The target is a MerR-family DNA-binding transcriptional regulator from Micromonosporaceae. Its site combines exposed aromatic side chains with several arginines, spread over helices and nearby loops.

Target sequence: MDISTQEPALSVGEAAARVGLTTYTLRWYEQEGLVAPVGRDSAGRRRYTESDLDWLLLLTRLRRTGMPVRDMRRYAELARQGDRTLGARRALFEAHRARVLARMAELEEDLKVLNYKIDLYRRAEEGR

The starting binder, an 86-residue miniprotein: SAGEAFAATLADRAARDLYRHLRRSLDQLLADAEVDGDEDNPFTDAQAEELIELSMGLYPDADPDEVARVIRFFRREVRAELRRRR

Modelled complex:
């Protein structure tokens, strides 16, 4: 059984839908160096591979967790240089991990406020 | 030109540079949209808001209000050109 007999070669529209971005954003990503140049078919149309989609999904996660876009571009530049940059890529992600952990701690404190308010209103409703 | 007049309203140098960068890319953007079969995409407000956020992230020292003005003006230019080509 063949999970895929053909490498997915998605149009810019199909790729955008798959990863939750717009076509203008995908072209901008390529223009600004957040993705490697995307392959083109004989008519010149962009054809996104599964590897391209995996990369775009990774960027979406990095962005959603708050990685600065310039750090995402730096990461992309380092990745294109191959194994000689593994240490630098690790360091970039370690710095980002620290930021994510700090945000998680802030959210935990905010959640305590929410829990307090929920309990306050529950008690008020019970005493009516 | 309308573009030169718009650029003159920008106080922030980084925002002016961003606009010039985008303006230089306009012909290529339109050519790519045609080749990709995407020339009828209207470049919506939601798409512009996404690019505003991304551009602020690339140019964090730029005045964010002027970055937003640049992207919105550029959107209007793109939409006008797409309508002319229909």
């Amino acid at each position: 059984m063949d999970i895929s007999t053909q490498e997915p070669a998605l149009s810019v529209g199909e790729a955008a839908a798959r990863v939750g971005l717009t076509t203008y954003t995908l072209r901008w990503y390529e223009q600004e160096g957040l993705v490697a140049p995307v392959g083109r078919d004989s008519a010149g149309r962009r054809r996104y591979t599964e590897s391209d989609l995996d990369w775009l999904l990774l960027l979406t996660r990095l962005r959603r967790t708050g990685m600065p876009v310039r750090d995402m571009r730096r990461y992309a530049e380092l990745a294109r240089q191959g194994d000689r940059t593994l240490g630098a890529r690790r360091a970039l992600f370690e710095a980002h991990r620290a930021r994510v952990l700090a945000r998680m701690a802030e959210l935990e404190e905010d959640l305590k406020v929410l829990n307090y308010k929920i309990d306050l209103y529950r008690r008020a409703e019970e005493g009516r | 030109s309308a573009g030169e007049a718009f650029a003159a309203t920008l106080a922030d140098r980084a925002a002016r540079d961003l606009y010039r960068h985008l303006r230089r890319s306009l012909d290529q953007l339109l050519a790519d949209a045609e080749v990709d079969g995407d020339e009828d995409n209207p470049f919506t407000d939601a798409q512009a808001e996404e690019l505003i956020e991304l551009s602020m992230g690339l140019y964090p020292d730029a005045d964010p209000d002027e970055v937003a003005r640049v992207i919105r003006f550029f959107r209007r230019e793109v939409r006008a050109e797409l309508r002319r080509r229909r």

All structures and outcomes here are computed predictions, not assay measurements. The binder meets the target mainly through helices 2 and 3 and the loop between them. Every edit is to the binder, and each mutant is built on and compared with the working design, the best so far.

Put plainly, does V35M+D38S+F43W help or harm binding?

Result: It is predicted to harm it. Binder V35 rested on the target's G44 and R45, while in the loop D38 bonded to target T23 and R27 and F43 lay against target Y24. The mutant has no reliable pose. Losing a salt bridge or enlarging two contact residues could be responsible, but the edits cannot be separated.

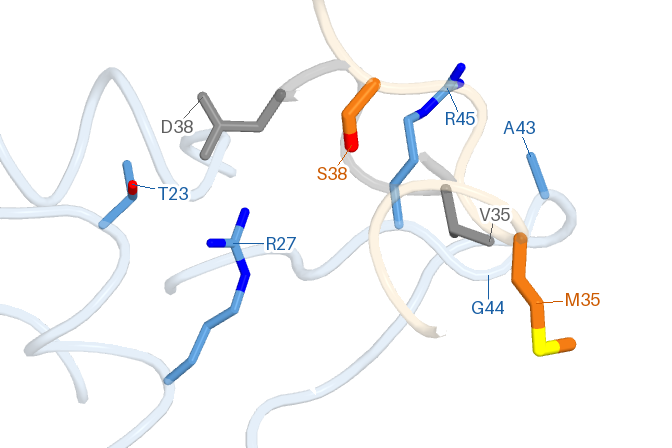
V35M and D38S near target T23, R27, G44 and R45, with the mutant laid onto the earlier pose, old side chains gray, new ones orange and target residues blue. Each close-up shows one of several predicted models, with close polar atoms joined by dashes; a bond that most other predictions lack is treated as absent in the text.

Is V35A alone harmful or helpful to the complex?

Result: Harmful, by prediction. Valine in helix 2 sat against the target's G44 and R45, which alanine only grazes. Removing two methyl groups probably leaves this loop less well covered.

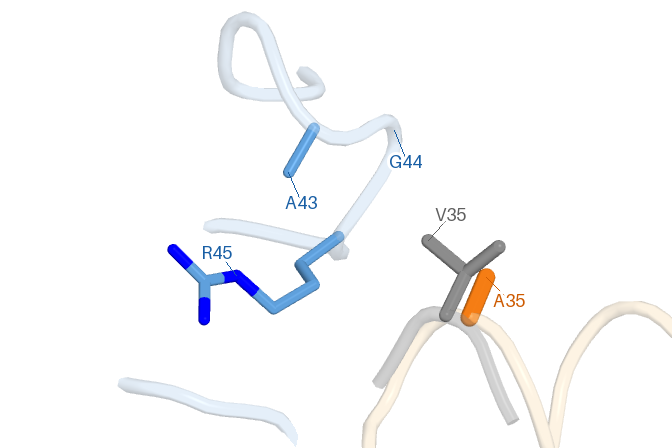
V35A beside target A43, G44 and R45.

Is binding lower or higher after V35A+Q47D+M56V?

Result: Higher in the prediction, and this becomes the working design. A35 again only brushes the target's loop. In helix 3, Q47 touched target T22 and Y24, whereas D47 keeps just T22, and position 56 has no lasting contact either way. Binder E50 also loses a hydrogen bond to T22. The contacts do not explain the gain. Since V35A alone did worse, the benefit presumably involves one or both of its companions.

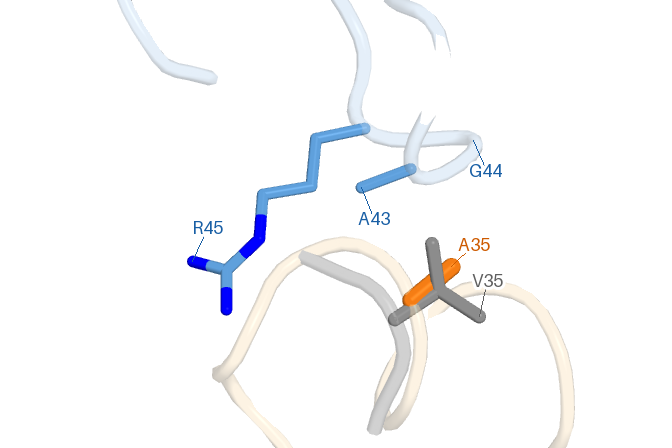
V35A, one of this mutant's edits, with target A43, G44 and R45.

Can you tell whether L54V improves or worsens binding?

Result: It is predicted to worsen it. From helix 3, leucine reached the target's W28, Y29 and R63, but valine reaches only Y29. Binder L58 also leaves W28, although binder L22 arrives there. Valine seems too short to span this patch.

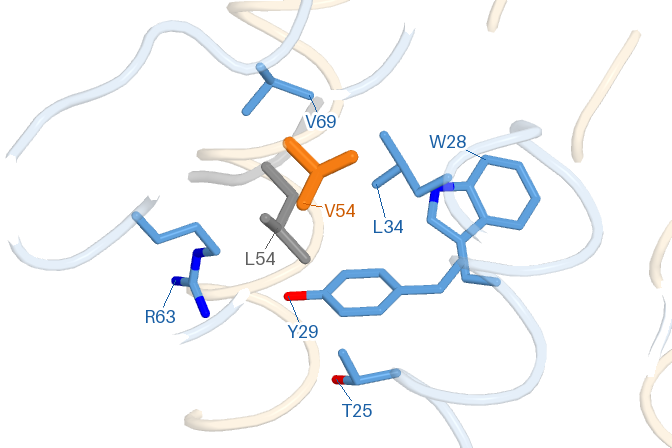
L54V among target T25, W28, Y29, R63 and V69.

Is S25E+E50R+L58Q expected to enhance or reduce affinity?

Result: Expected to reduce it greatly. In helix 2, S25 hardly met target Q31. E25 hydrogen-bonds to it and touches target W28, but brings a negative charge close to target E32. In helix 3, R50 gives up glutamate's hydrogen bond to target T25 and salt bridge to target R63. L58 lay against target W28, E32, V69, R70 and R73, while Q58 keeps only V69 and a hydrogen bond to R73. Charge repulsion and lost hydrophobic contact may both contribute.

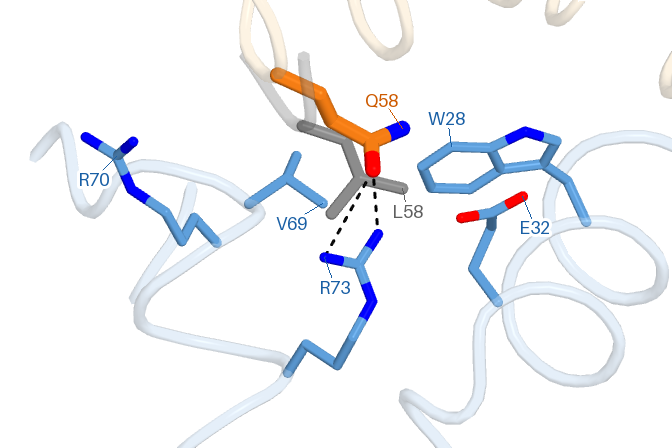
L58Q with target W28, E32, V69, R70 and R73.

How does A35E+F43M+S55Y change binding?

Result: It erodes predicted binding. Unlike the barely engaged alanine, E35 forms a salt bridge to target R40 and a backbone hydrogen bond to target R45. M43 retains contact with target Y24 and adds a backbone hydrogen bond. In helix 3, Y55 engages target W28 and E32, where serine only skimmed W28. However, binder L54 and L58 both lose W28, and L54 loses target R63, which may outweigh the new contacts.

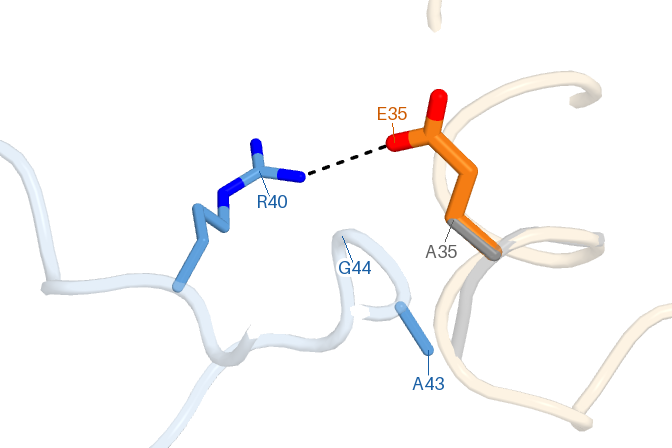
A35E near target R40, A43 and G44.

Does A33G help or harm binding?

Result: The prediction is that it harms it. Both residues barely reach the target's R27, and the small shifts elsewhere explain little. Glycine may make helix 2 less stable near its acidic contact residues.

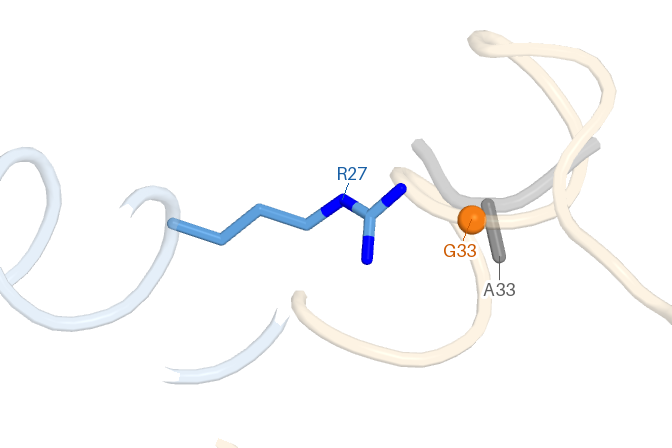
A33G beside target R27.

Is D27E harmful or helpful to the complex?

Result: Neither, as it is modelled to be roughly neutral. This helix 2 position makes no consistent target contact with either residue, and the charge is unchanged. The working design keeps D27.

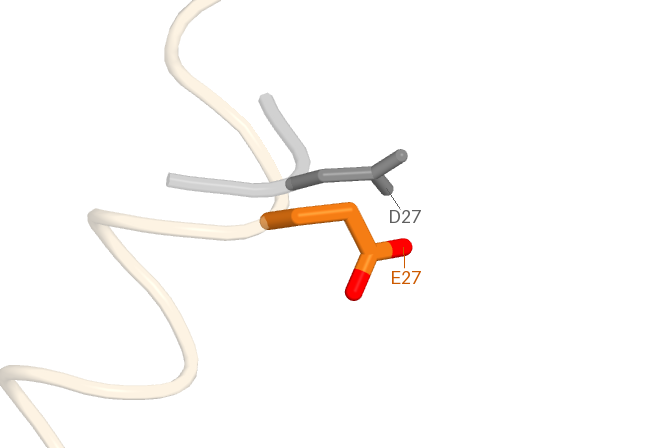
D27E, with no target residue close enough to draw.

Is binding lower or higher after D32Q?

Result: Predicted to be lower. Binder D32, in helix 2, formed salt bridges with target R40 and R46. Neutral glutamine manages only a hydrogen bond to R46, and binder E50 loses its bridge to target R63. A negative charge appears to suit this arginine cluster better than a merely polar group.

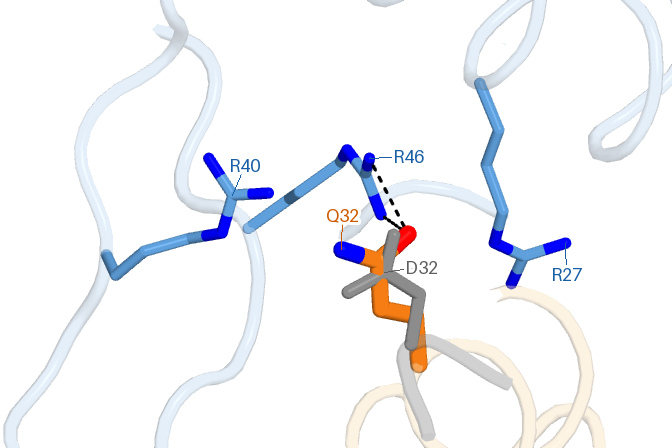
D32Q facing target R27, R40 and R46.

Can you tell whether L82F improves or worsens binding?

Result: It worsens predicted binding severely. L82, in helix 4, had only a glancing contact with target Y24, yet the mutant cannot be placed with confidence. That contact hardly explains such a loss. The larger ring might disturb the binder's own packing.

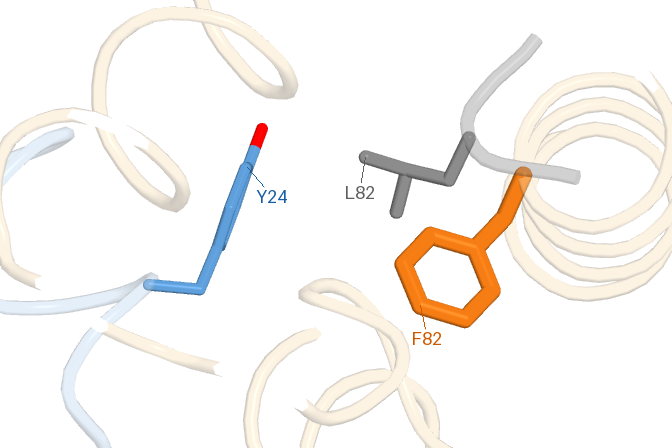
L82F near target Y24.

Is A35P expected to enhance or reduce affinity?

Result: Expected to reduce it. Alanine's faint contact with target A43, G44 and R45 disappears. Binder D36 loses target V12 and its salt bridge to target R27, while binder D32 switches from target R40 to R27. Proline cannot donate a backbone hydrogen bond and probably distorts this end of helix 2.

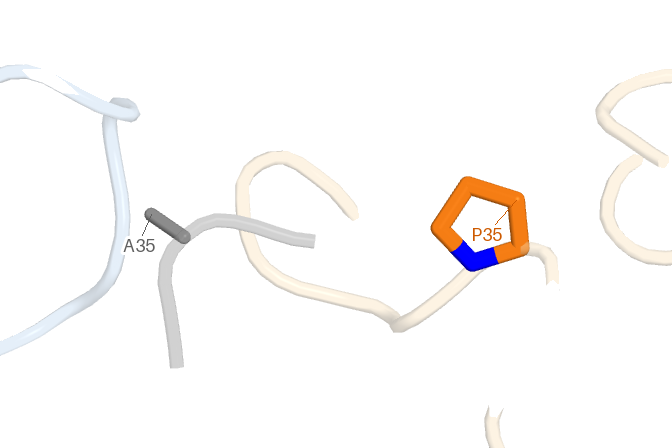
A35P, with the old binder laid onto the new pose and no target residue close enough to draw.

Briefly, how does L54I change binding?

Result: It weakens binding in the model. Isoleucine keeps target Y29 and R63 but exchanges target W28 for T25. Binder L58 also loses W28, which binder H21 and L22 pick up, and binder E50 loses its bridge to R63. Both valine and isoleucine branch next to the backbone and both miss W28, suggesting that leucine's shape matters here.

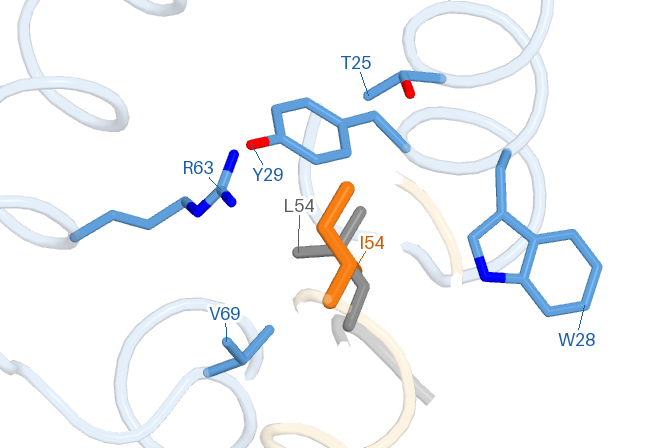
L54I among target T25, W28, Y29, R63 and V69.

Plainly, does D47G help or harm binding?

Result: It is computed to harm it. Aspartate rested against target T22, which glycine scarcely reaches. Binder N41 loses a backbone hydrogen bond to target Y24, and binder E50 trades its bridge to target R63 for contacts with target L21 and T22. Removing the side chain may both cost contact and loosen the early part of helix 3.

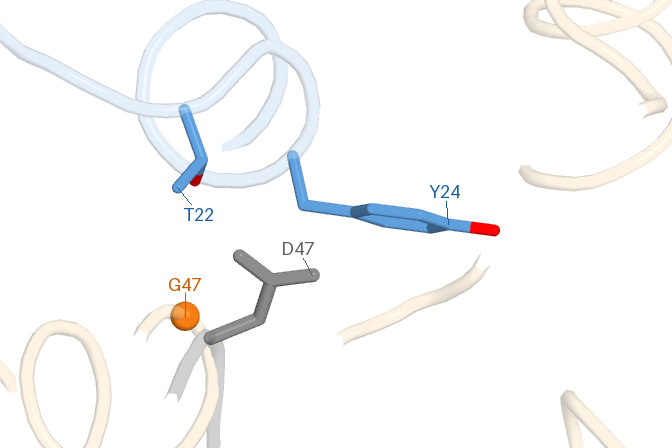
D47G beside target T22 and Y24.

Is S25A harmful or helpful to the complex?

Result: Predicted to be helpful, so the working design takes on A25. Serine only brushed target Q31, whereas alanine nestles against both Q31 and target W28. Binder L22, L29 and D36 gain contacts with target W28, R27 and R46 respectively, though binder D32 loses its bridge to target R40 and binder E50 its hydrogen bond to target T25. A small, nonpolar, helix-favoring residue plausibly suits a place beside the tryptophan.

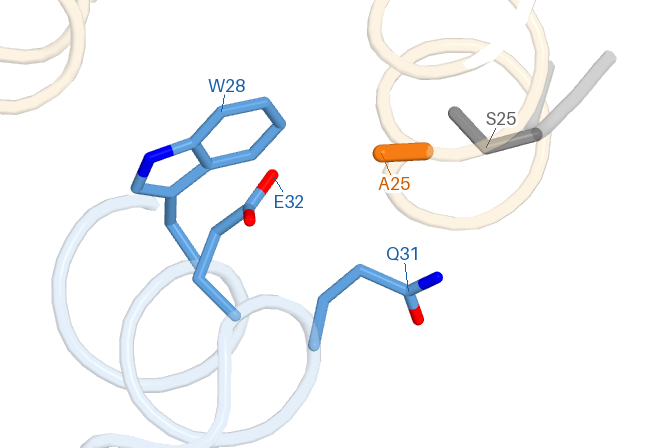
S25A with target W28, Q31 and E32.

Is binding lower or higher after L29W+S55Y+P60E?

Result: Far lower, by prediction. In helix 2, L29 spanned target Y24, R27 and W28, but tryptophan retains only Y24. Y55 replaces serine's slight contact with W28 by a hydrogen bond to target E32. In the loop after helix 3, E60 forms a salt bridge with target R70, where proline had rested. Binder L22 and A25 lose W28, although binder F43 gains it. The bulky residues may crowd this patch, but no single edit can be blamed.

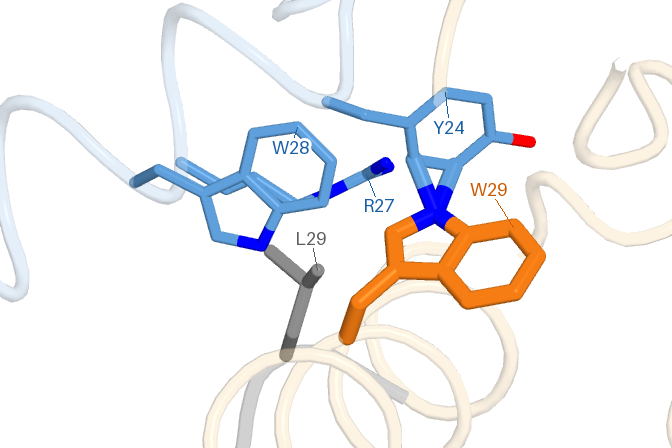
L29W against target Y24, R27 and W28.

Can you tell whether D45L improves or worsens binding?

Result: It is predicted to improve it, and L45 joins the working design. Neither residue, early in helix 3, has a stable target contact, so any effect is probably indirect. Binder D32 gains a salt bridge to target R27, binder F43 a backbone hydrogen bond to target Y24, and binder L58 contact with target W28. Meanwhile binder L22 and A25 leave W28, and binder H21 loses its hydrogen bond to target E32. This mixed exchange does not clearly explain the improvement.

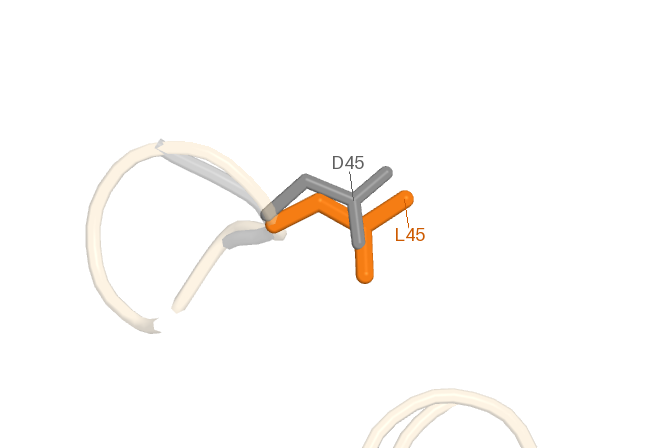
D45L, with no target residue near enough to draw.

Is D61E expected to enhance or reduce affinity?

Result: Expected to do neither. D61, in the loop after helix 3, forms a salt bridge with target R70, while glutamate makes no persistent contact. That bridge therefore seems to contribute little. The working design keeps D61.

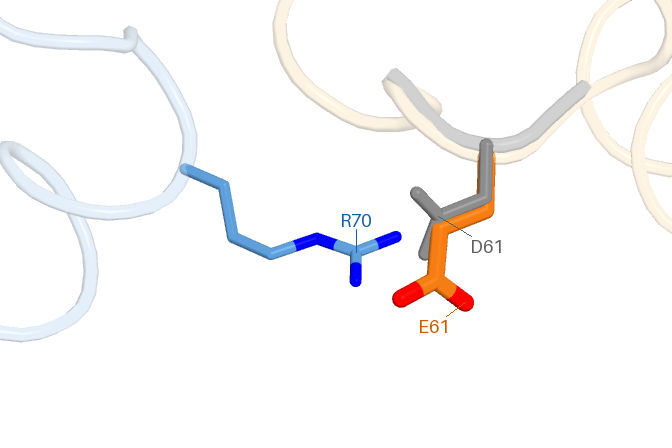
D61E near target R70.

The best design overall carries S25A+V35A+D45L+Q47D+M56V. Its interface is modelled with confidence, and its predicted binding is far better than that of the start.

Final sequence: SAGEAFAATLADRAARDLYRHLRRALDQLLADAEADGDEDNPFTLADAEELIELSVGLYPDADPDEVARVIRFFRREVRAELRRRR

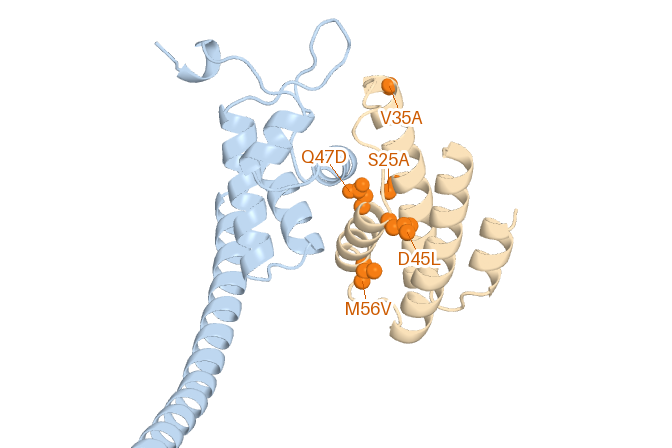
The final complex, with the target pale blue, the binder pale orange and side chains that differ from the start as orange spheres.

The predictions favor a binder with hydrophobic side chains around the target's W28 and acids facing its arginines. Binder L29, L51, L54 and L58 surround W28, with L54 also reaching target Y29 and R63, and L58 target V69 and R73. Leucine beats valine and isoleucine at binder position 54, and alanine beats serine at 25. Binder A33, F43 and D47 cover target Y24. Binder D32, D36 and D38 pair with target R27, the first two also with R46, while binder E50 and E53 pair with target R63. The evidence for needing an acid is most direct at binder position 32.

The predictions disfavor glycine at binder positions 33 and 47, proline at 35 and phenylalanine at 82. Combinations that put bulky residues near target W28, or like charges near target E32 and R63, also fare poorly, although their edits are not tested singly. New salt bridges do not rescue the mutants that disrupt leucine packing around that tryptophan.